A phenylalanine sits on a strand of the target, between a histidine and a run of hydrophobic residues, beside a helix and several loops. The target is nitrogen regulatory protein P-II from Nitrospirota, and its partner is a 79-residue minibinder. All structures here are predicted, and the binding verdicts are computed from them rather than measured.

Target sequence: MKMLLIVFREVMAPHVHALLKEHGVTAFTELHNVAGTGMTGPTVQFSLSADANRMIFAAVSEQVASRLVDGLTAFREKHVTRQSDNLVPLHAFILPCEQVV

Starting binder: SKIQRFEIEIPLNASEEEQEAAVAEMEAELLAKVKGDEAAQKEVKQLAKETLGLLKFFRKHFHFGEGDTLEVIAFYKKN

Structure prediction before any mutation:
């Protein structure tokens, strides 16, 4: 079992959600990086620029993680242009995920 | 394909200094791969900031054992 983290800008959210759905991933946590809101408790801080960043956490099998990363590669190719502000960085991170129970 | 996948592993149980050095090395390696592409260079710098932020968050809130790694995955065009 792996934890997959996907960091992307808000404009990319429909595409990322579609990819997760395509691979049967319906259980995930999504975090919003909203500048100036001031949330209490533990915070995950990324760039607080005018471009809102989102992060998705999903516990998936290693096989599903591999397929999602391949899907992100294909998605990235379609959106690599020099003329579009909708072309935002999309990065993936994988870390161990151990179920205690 | 035209898009290549860059992957590295950073030890989650390493010291802050060791993790910062690993991210700096990752950044330098990726910048070399995208030399001459200003947009890609900005993306690499953003990735480095995100990776450091994640590592700081994990050091602050979690405990990891030996052999636990953060896999970092980025995409670039081969020159």
């Amino acid at each position: 079992m792996k934890m997959l983290l996907i960091v992307f800008r808000e404009v990319m959210a429909p595409h990322v959600h579609a990819l997760l759905k395509e691979h049967g991933v319906t259980a995930f946590t999504e975090l919003h990086n909203v500048a100036g809101t001031g949330m209490t408790g533990p915070t995950v801080q990324f760039s607080l620029s005018a471009d809102a960043n989102r992060m998705i956490f999903a516990a998936v099998s290693e096989q599903v993680a591999s397929r999602l990363v391949d899907g992100l590669t294909a998605f990235r190719e379609k959106h690599v242009t020099r003329q579009s502000d909708n072309l935002v960085p999309l990065h993936a991170f994988i870390l161990p995920c151990e179920q205690v129970v | 394909s035209k898009i290549q996948r860059f992957e590295i592993e950073i030890p989650l149980n390493a010291s802050e200094e060791e993790q910062e050095a690993a991210v700096a090395e990752m950044e330098a390696e990726l910048l070399a791969k995208v030399k001459g592409d200003e947009a890609a260079q900005k993306e690499v710098k953003q990735l480095a900031k995100e990776t450091l932020g994640l590592l700081k968050f994990f050091r602050k809130h979690f405990h990891f054992g030996e052999g636990d790694t953060l896999e970092v995955i980025a995409f670039y065009k081969k020159n």

Every mutation is in the binder. Each candidate is compared with the reference, the best design so far.

L47, on the binder's second helix, rests against target H91 and F93. What does L47M do to binding?

It enhances predicted binding and becomes the reference. Methionine keeps only H91, while binder I3 and V34 gain contacts with the target's N86–V88 loop. The benefit may come from that small adjustment elsewhere.

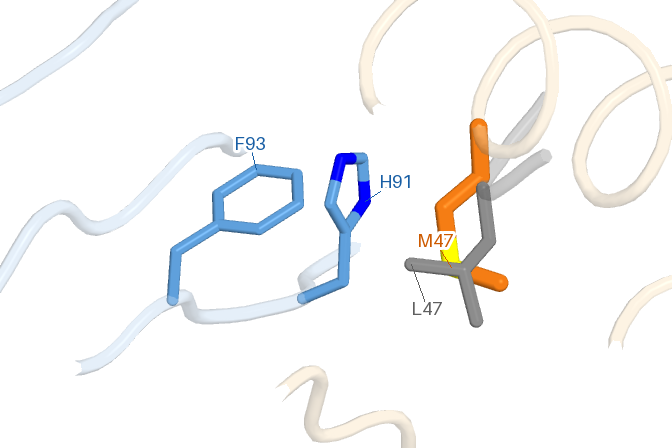
L47M with target H91 and F93; close-ups show the old side chain in gray, the new in orange and target residues in blue. Dashes in these pictures mark polar contacts in a single prediction; a bond that most other predictions lack is treated as absent in the text.

Binder loop residue D68 touches target P96. Is binding stronger or weaker with D68V?

Much weaker, in the prediction. Valine still meets P96, but binder L12 no longer does. Aspartate may support a loop shape that branched valine cannot.

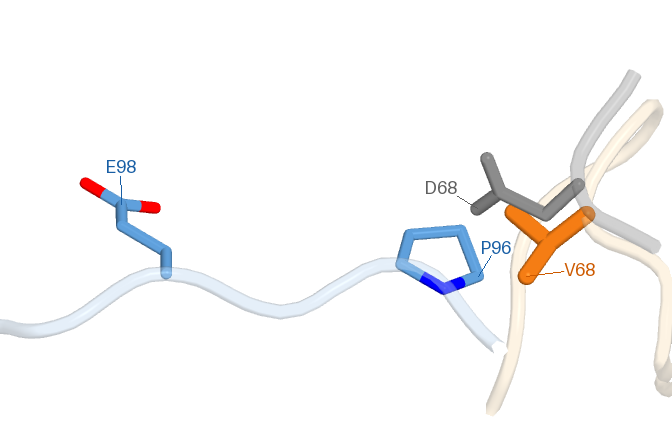
D68V with target P96 and E98.

L70, on the binder's second strand, lies against target F93 and L95. Is L70N beneficial, detrimental or neutral?

Highly detrimental, as modelled, with no reliable bound arrangement. A polar amide probably suits this hydrophobic patch poorly.

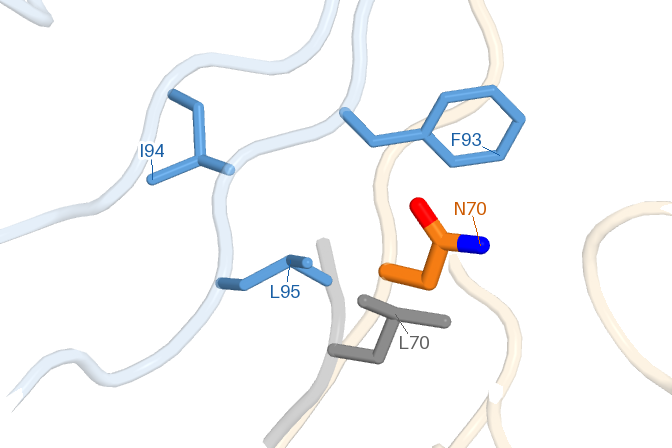
L70N with target F93, I94 and L95.

E50, on the binder's second helix, touches target L48 and hydrogen-bonds to H91. How does E50M affect binding?

It impairs predicted binding. Methionine reaches target V7, F46, L48 and F93 but cannot keep the hydrogen bond, which seems worth more than the added hydrophobic contact.

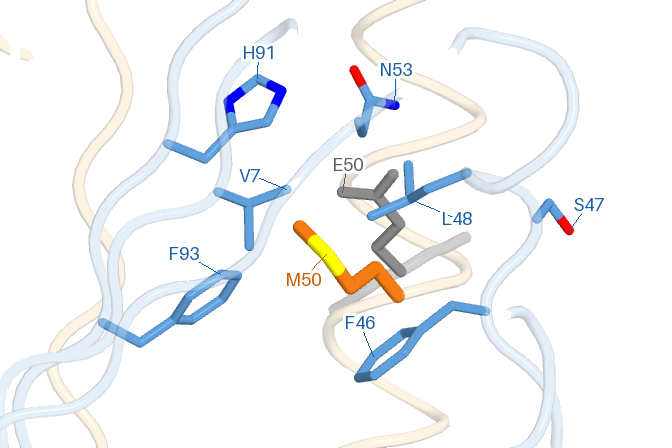
E50M amid target V7, F46, L48, H91 and F93.

Does L70Y, replacing the binder leucine against target F93 and L95, make binding stronger or weaker?

The prediction is far weaker, and the binder's placement is again uncertain. Tyrosine is probably too bulky; with the asparagine result, this suggests that both size and hydrophobicity matter.

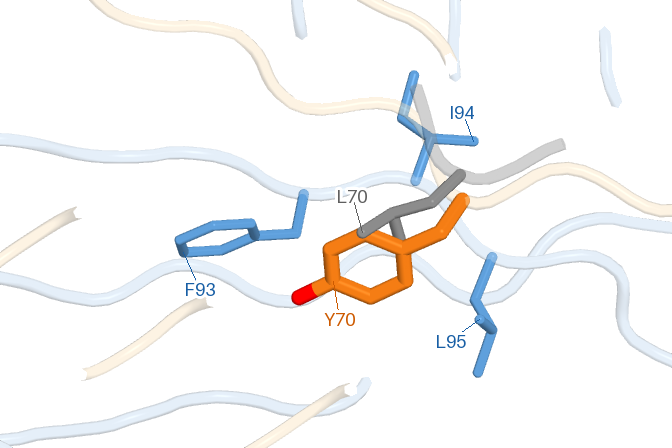
L70Y with target F93, I94 and L95.

T51, on the binder's second helix, contacts target F93. Which label fits T51Y: beneficial, detrimental or neutral?

Strongly detrimental to predicted binding. No dependable complex emerges, perhaps because a large ring cannot fit between the helix and F93.

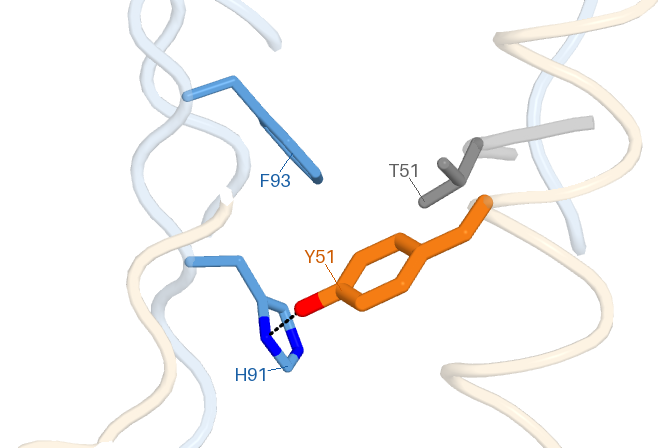
T51Y with target H91 and F93.

Y76, on the binder's second strand, only grazes target N86, L87 and V88. What does Y76W do?

It reduces computed binding. Tryptophan settles against L87, but binder V34, D37 and V44 lose contacts with that loop. The larger ring may push it away.

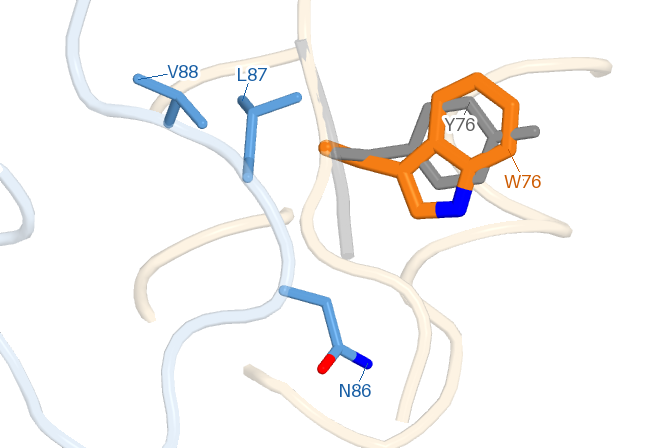
Y76W with target N86, L87 and V88.

Binder E50 touches target L48 and hydrogen-bonds to H91. Is the E50Q variant stronger or weaker?

Neither; predicted binding is about equal, and the reference stays. Glutamine keeps the bond to H91, suggesting that hydrogen bonding matters more here than charge.

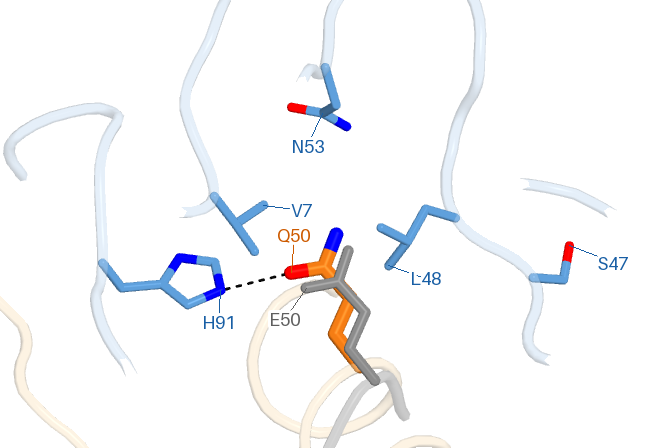
E50Q with target V7, L48 and H91.

Q46, on the binder's second helix, brushes target S47, L48 and S49. Is Q46E beneficial, detrimental or neutral?

Beneficial in the prediction, so it is carried forward. Glutamate contacts S49, and binder E50 gains target V7 and F93. The helix may seat more closely, though these contacts do not explain why the charge helps.

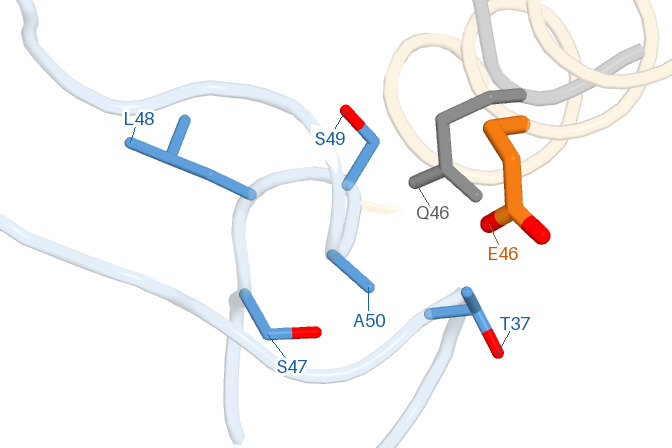
Q46E with target S47, L48 and S49.

Binder E7, on the first strand, skims target V69; helical L54 meets target F46 and F93, and F58 meets L95. What does E7M+L54P+F58E do to binding?

It severely impairs predicted binding, leaving no credible placement. Proline could break the helix, and glutamate puts charge against a hydrophobic surface, but the effects cannot be separated.

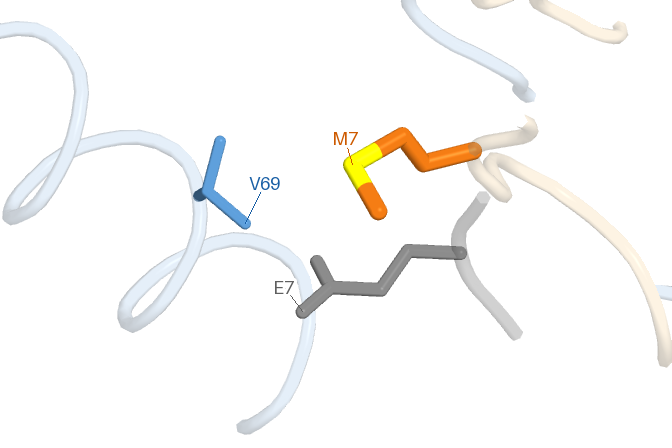
E7M near target V69, with the variant laid onto the earlier design's pose.

Binder E43, on the second helix, forms a salt bridge with target R9 and touches L87, close to the like-charged D51. Binder M47 meets target H91. Binder F75, on the second strand, contacts target L72, T73, V88 and L90, with a backbone hydrogen bond to V88. Is E43D+M47L+F75W stronger or weaker?

Much stronger, as computed, and it becomes the reference. D43 touches target P89 and hydrogen-bonds to H91, while the restored L47 regains F93. W75 contacts target L72, T73, R76, L90, H91 and A92 and hydrogen-bonds to T73. The binder's first three residues also gain contacts with target E77 and V80.

Tryptophan plausibly fills the space between the target's helix and strand, and the shorter acid may ease repulsion from D51, but no mutation can be credited alone.

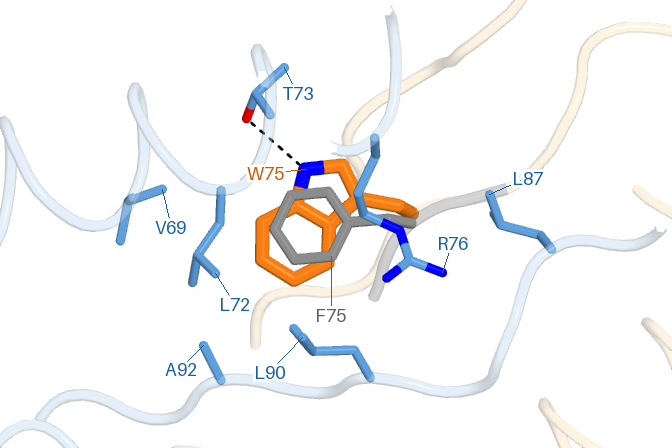
F75W amid target L72, T73, R76, L90 and A92.

F58, on the binder's second helix, leans on target L95. Is F58Y beneficial, detrimental or neutral?

Detrimental to modelled binding. The L95 contact survives, so the contacts offer little explanation; the added hydroxyl may be unwelcome in hydrophobic surroundings.

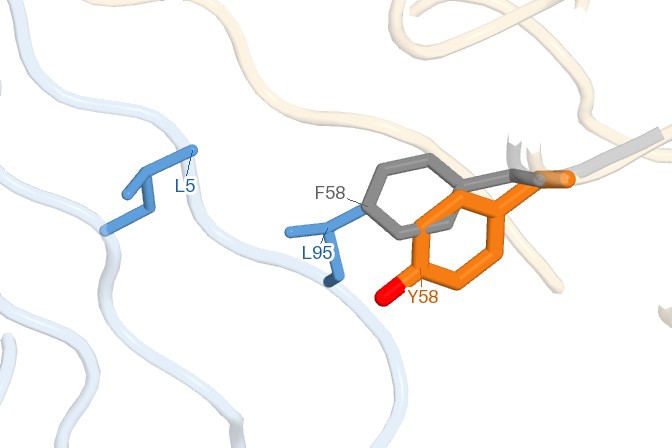
F58Y with target L5 and L95.

I3, on the binder's first strand, touches target R76, E77, V80 and L87. How does I3W affect binding?

It lowers predicted binding. Tryptophan keeps the helix contacts but loses L87, and binder K77 loses both L87 and its hydrogen bond to the target D85 backbone. The ring may displace that loop.

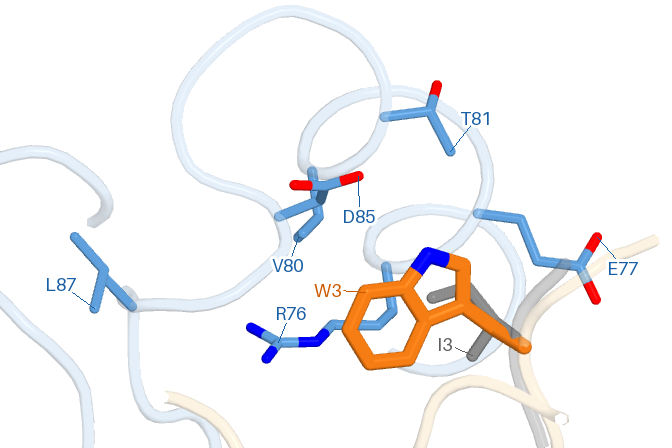
I3W with target R76, E77, V80, D85 and L87.

Binder D43 contacts target P89 and hydrogen-bonds to H91. On the binder's second strand, T69 grazes target I94, L95 and P96, while I73 touches V69, A92 and I94 and pairs with the A92 backbone. Is D43S+T69L+I73F stronger or weaker?

Neither; the predictions are about level, so the reference stands. Each replacement keeps its predecessor's contacts, including serine's hydrogen bond to H91. These positions seem tolerant, though opposing effects could cancel.

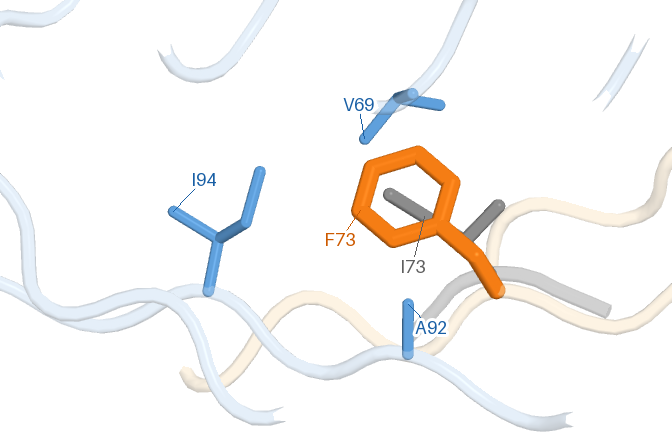
I73F with target V69, A92 and I94.

Binder I3 sits against target R76, E77, V80 and L87. Is I3L beneficial, detrimental or neutral?

Neutral in the prediction, and it is not kept. Leucine loses V80 but, unlike tryptophan, retains L87. A medium-sized aliphatic side chain appears sufficient.

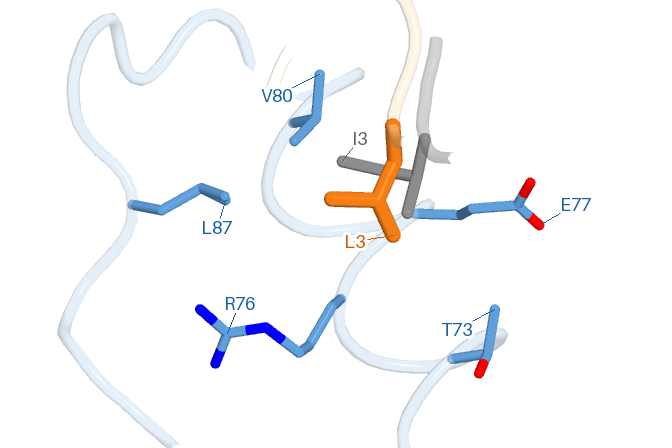
I3L with target R76, E77, V80 and L87.

R5, on the binder's first strand, touches target V69, forms a salt bridge with D70 and hydrogen-bonds to T73. Binder E46 now pairs with target R9, close to the like-charged D51, and binder E50 hydrogen-bonds to target H91. What does R5A+E46D+E50L do?

It greatly weakens predicted binding, and the binder shifts. A5 hardly reaches target T73, D46 only skims target S47–S49, and L50 meets target V7, F46, L48 and F93. Losing the salt bridges and hydrogen bonds together is the likely cause, though each one's share is unknown.

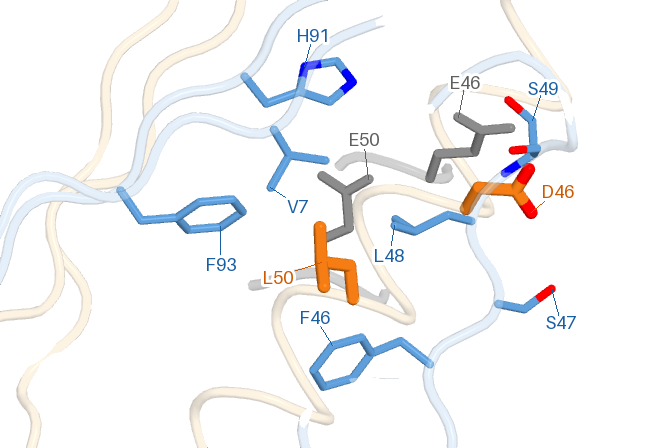
E50L and E46D with target V7, F46, L48, S49, H91 and F93.

Binder D43 touches target P89 and hydrogen-bonds to H91. Is binding stronger or weaker with D43F?

Weaker, as modelled. Phenylalanine contacts target L87 and P89 but gives up the hydrogen bond, and binder K77 loses target D85 and L87. Since serine retained the bond, a small polar residue probably suits this spot.

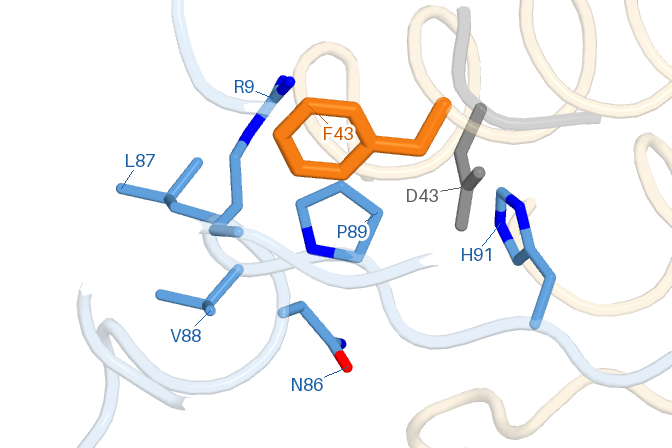
D43F with target R9, L87, P89 and H91.

The best design overall comes from E43D+M47L+F75W. It differs from the start by E43D+Q46E+F75W, has a confidently modelled interface and is predicted to bind far better.

Final binder: SKIQRFEIEIPLNASEEEQEAAVAEMEAELLAKVKGDEAAQKDVKELAKETLGLLKFFRKHFHFGEGDTLEVIAWYKKN

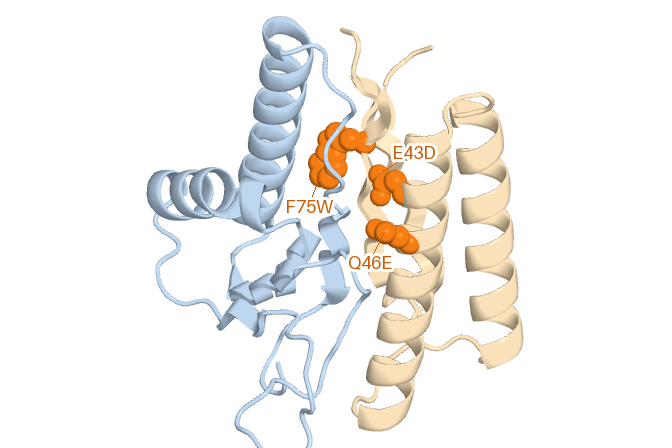
The final complex, with the target in pale blue, the binder in pale orange and side chains that differ from the start as orange spheres.

What does this target want from a binder?

The predictions favor a strand that pairs, through binder E71 and I73, with the backbone of target I94 and A92. Alongside it, binder L47, L54, F58, L70 and V72 cover the hydrophobic patch around target F93 and L95. Position 70 does best with leucine and 58 with phenylalanine. Toward the target's helix, the best model has tryptophan at binder position 75 and a medium aliphatic residue at 3.

Around that core, the predictions favor polar partners: a small hydrogen-bonding residue at binder position 43 and glutamate or glutamine at 50, both for target H91, and glutamate at 46 near target R9. Binder R5, paired with target D70, and D68, beside target P96, also look worth keeping.

They disfavor large rings at binder positions 3, 43, 51 and 70, tryptophan at 76, valine at 68, polar groups in the hydrophobic patch, and trading the hydrogen bonds to target H91 for extra hydrophobic contact.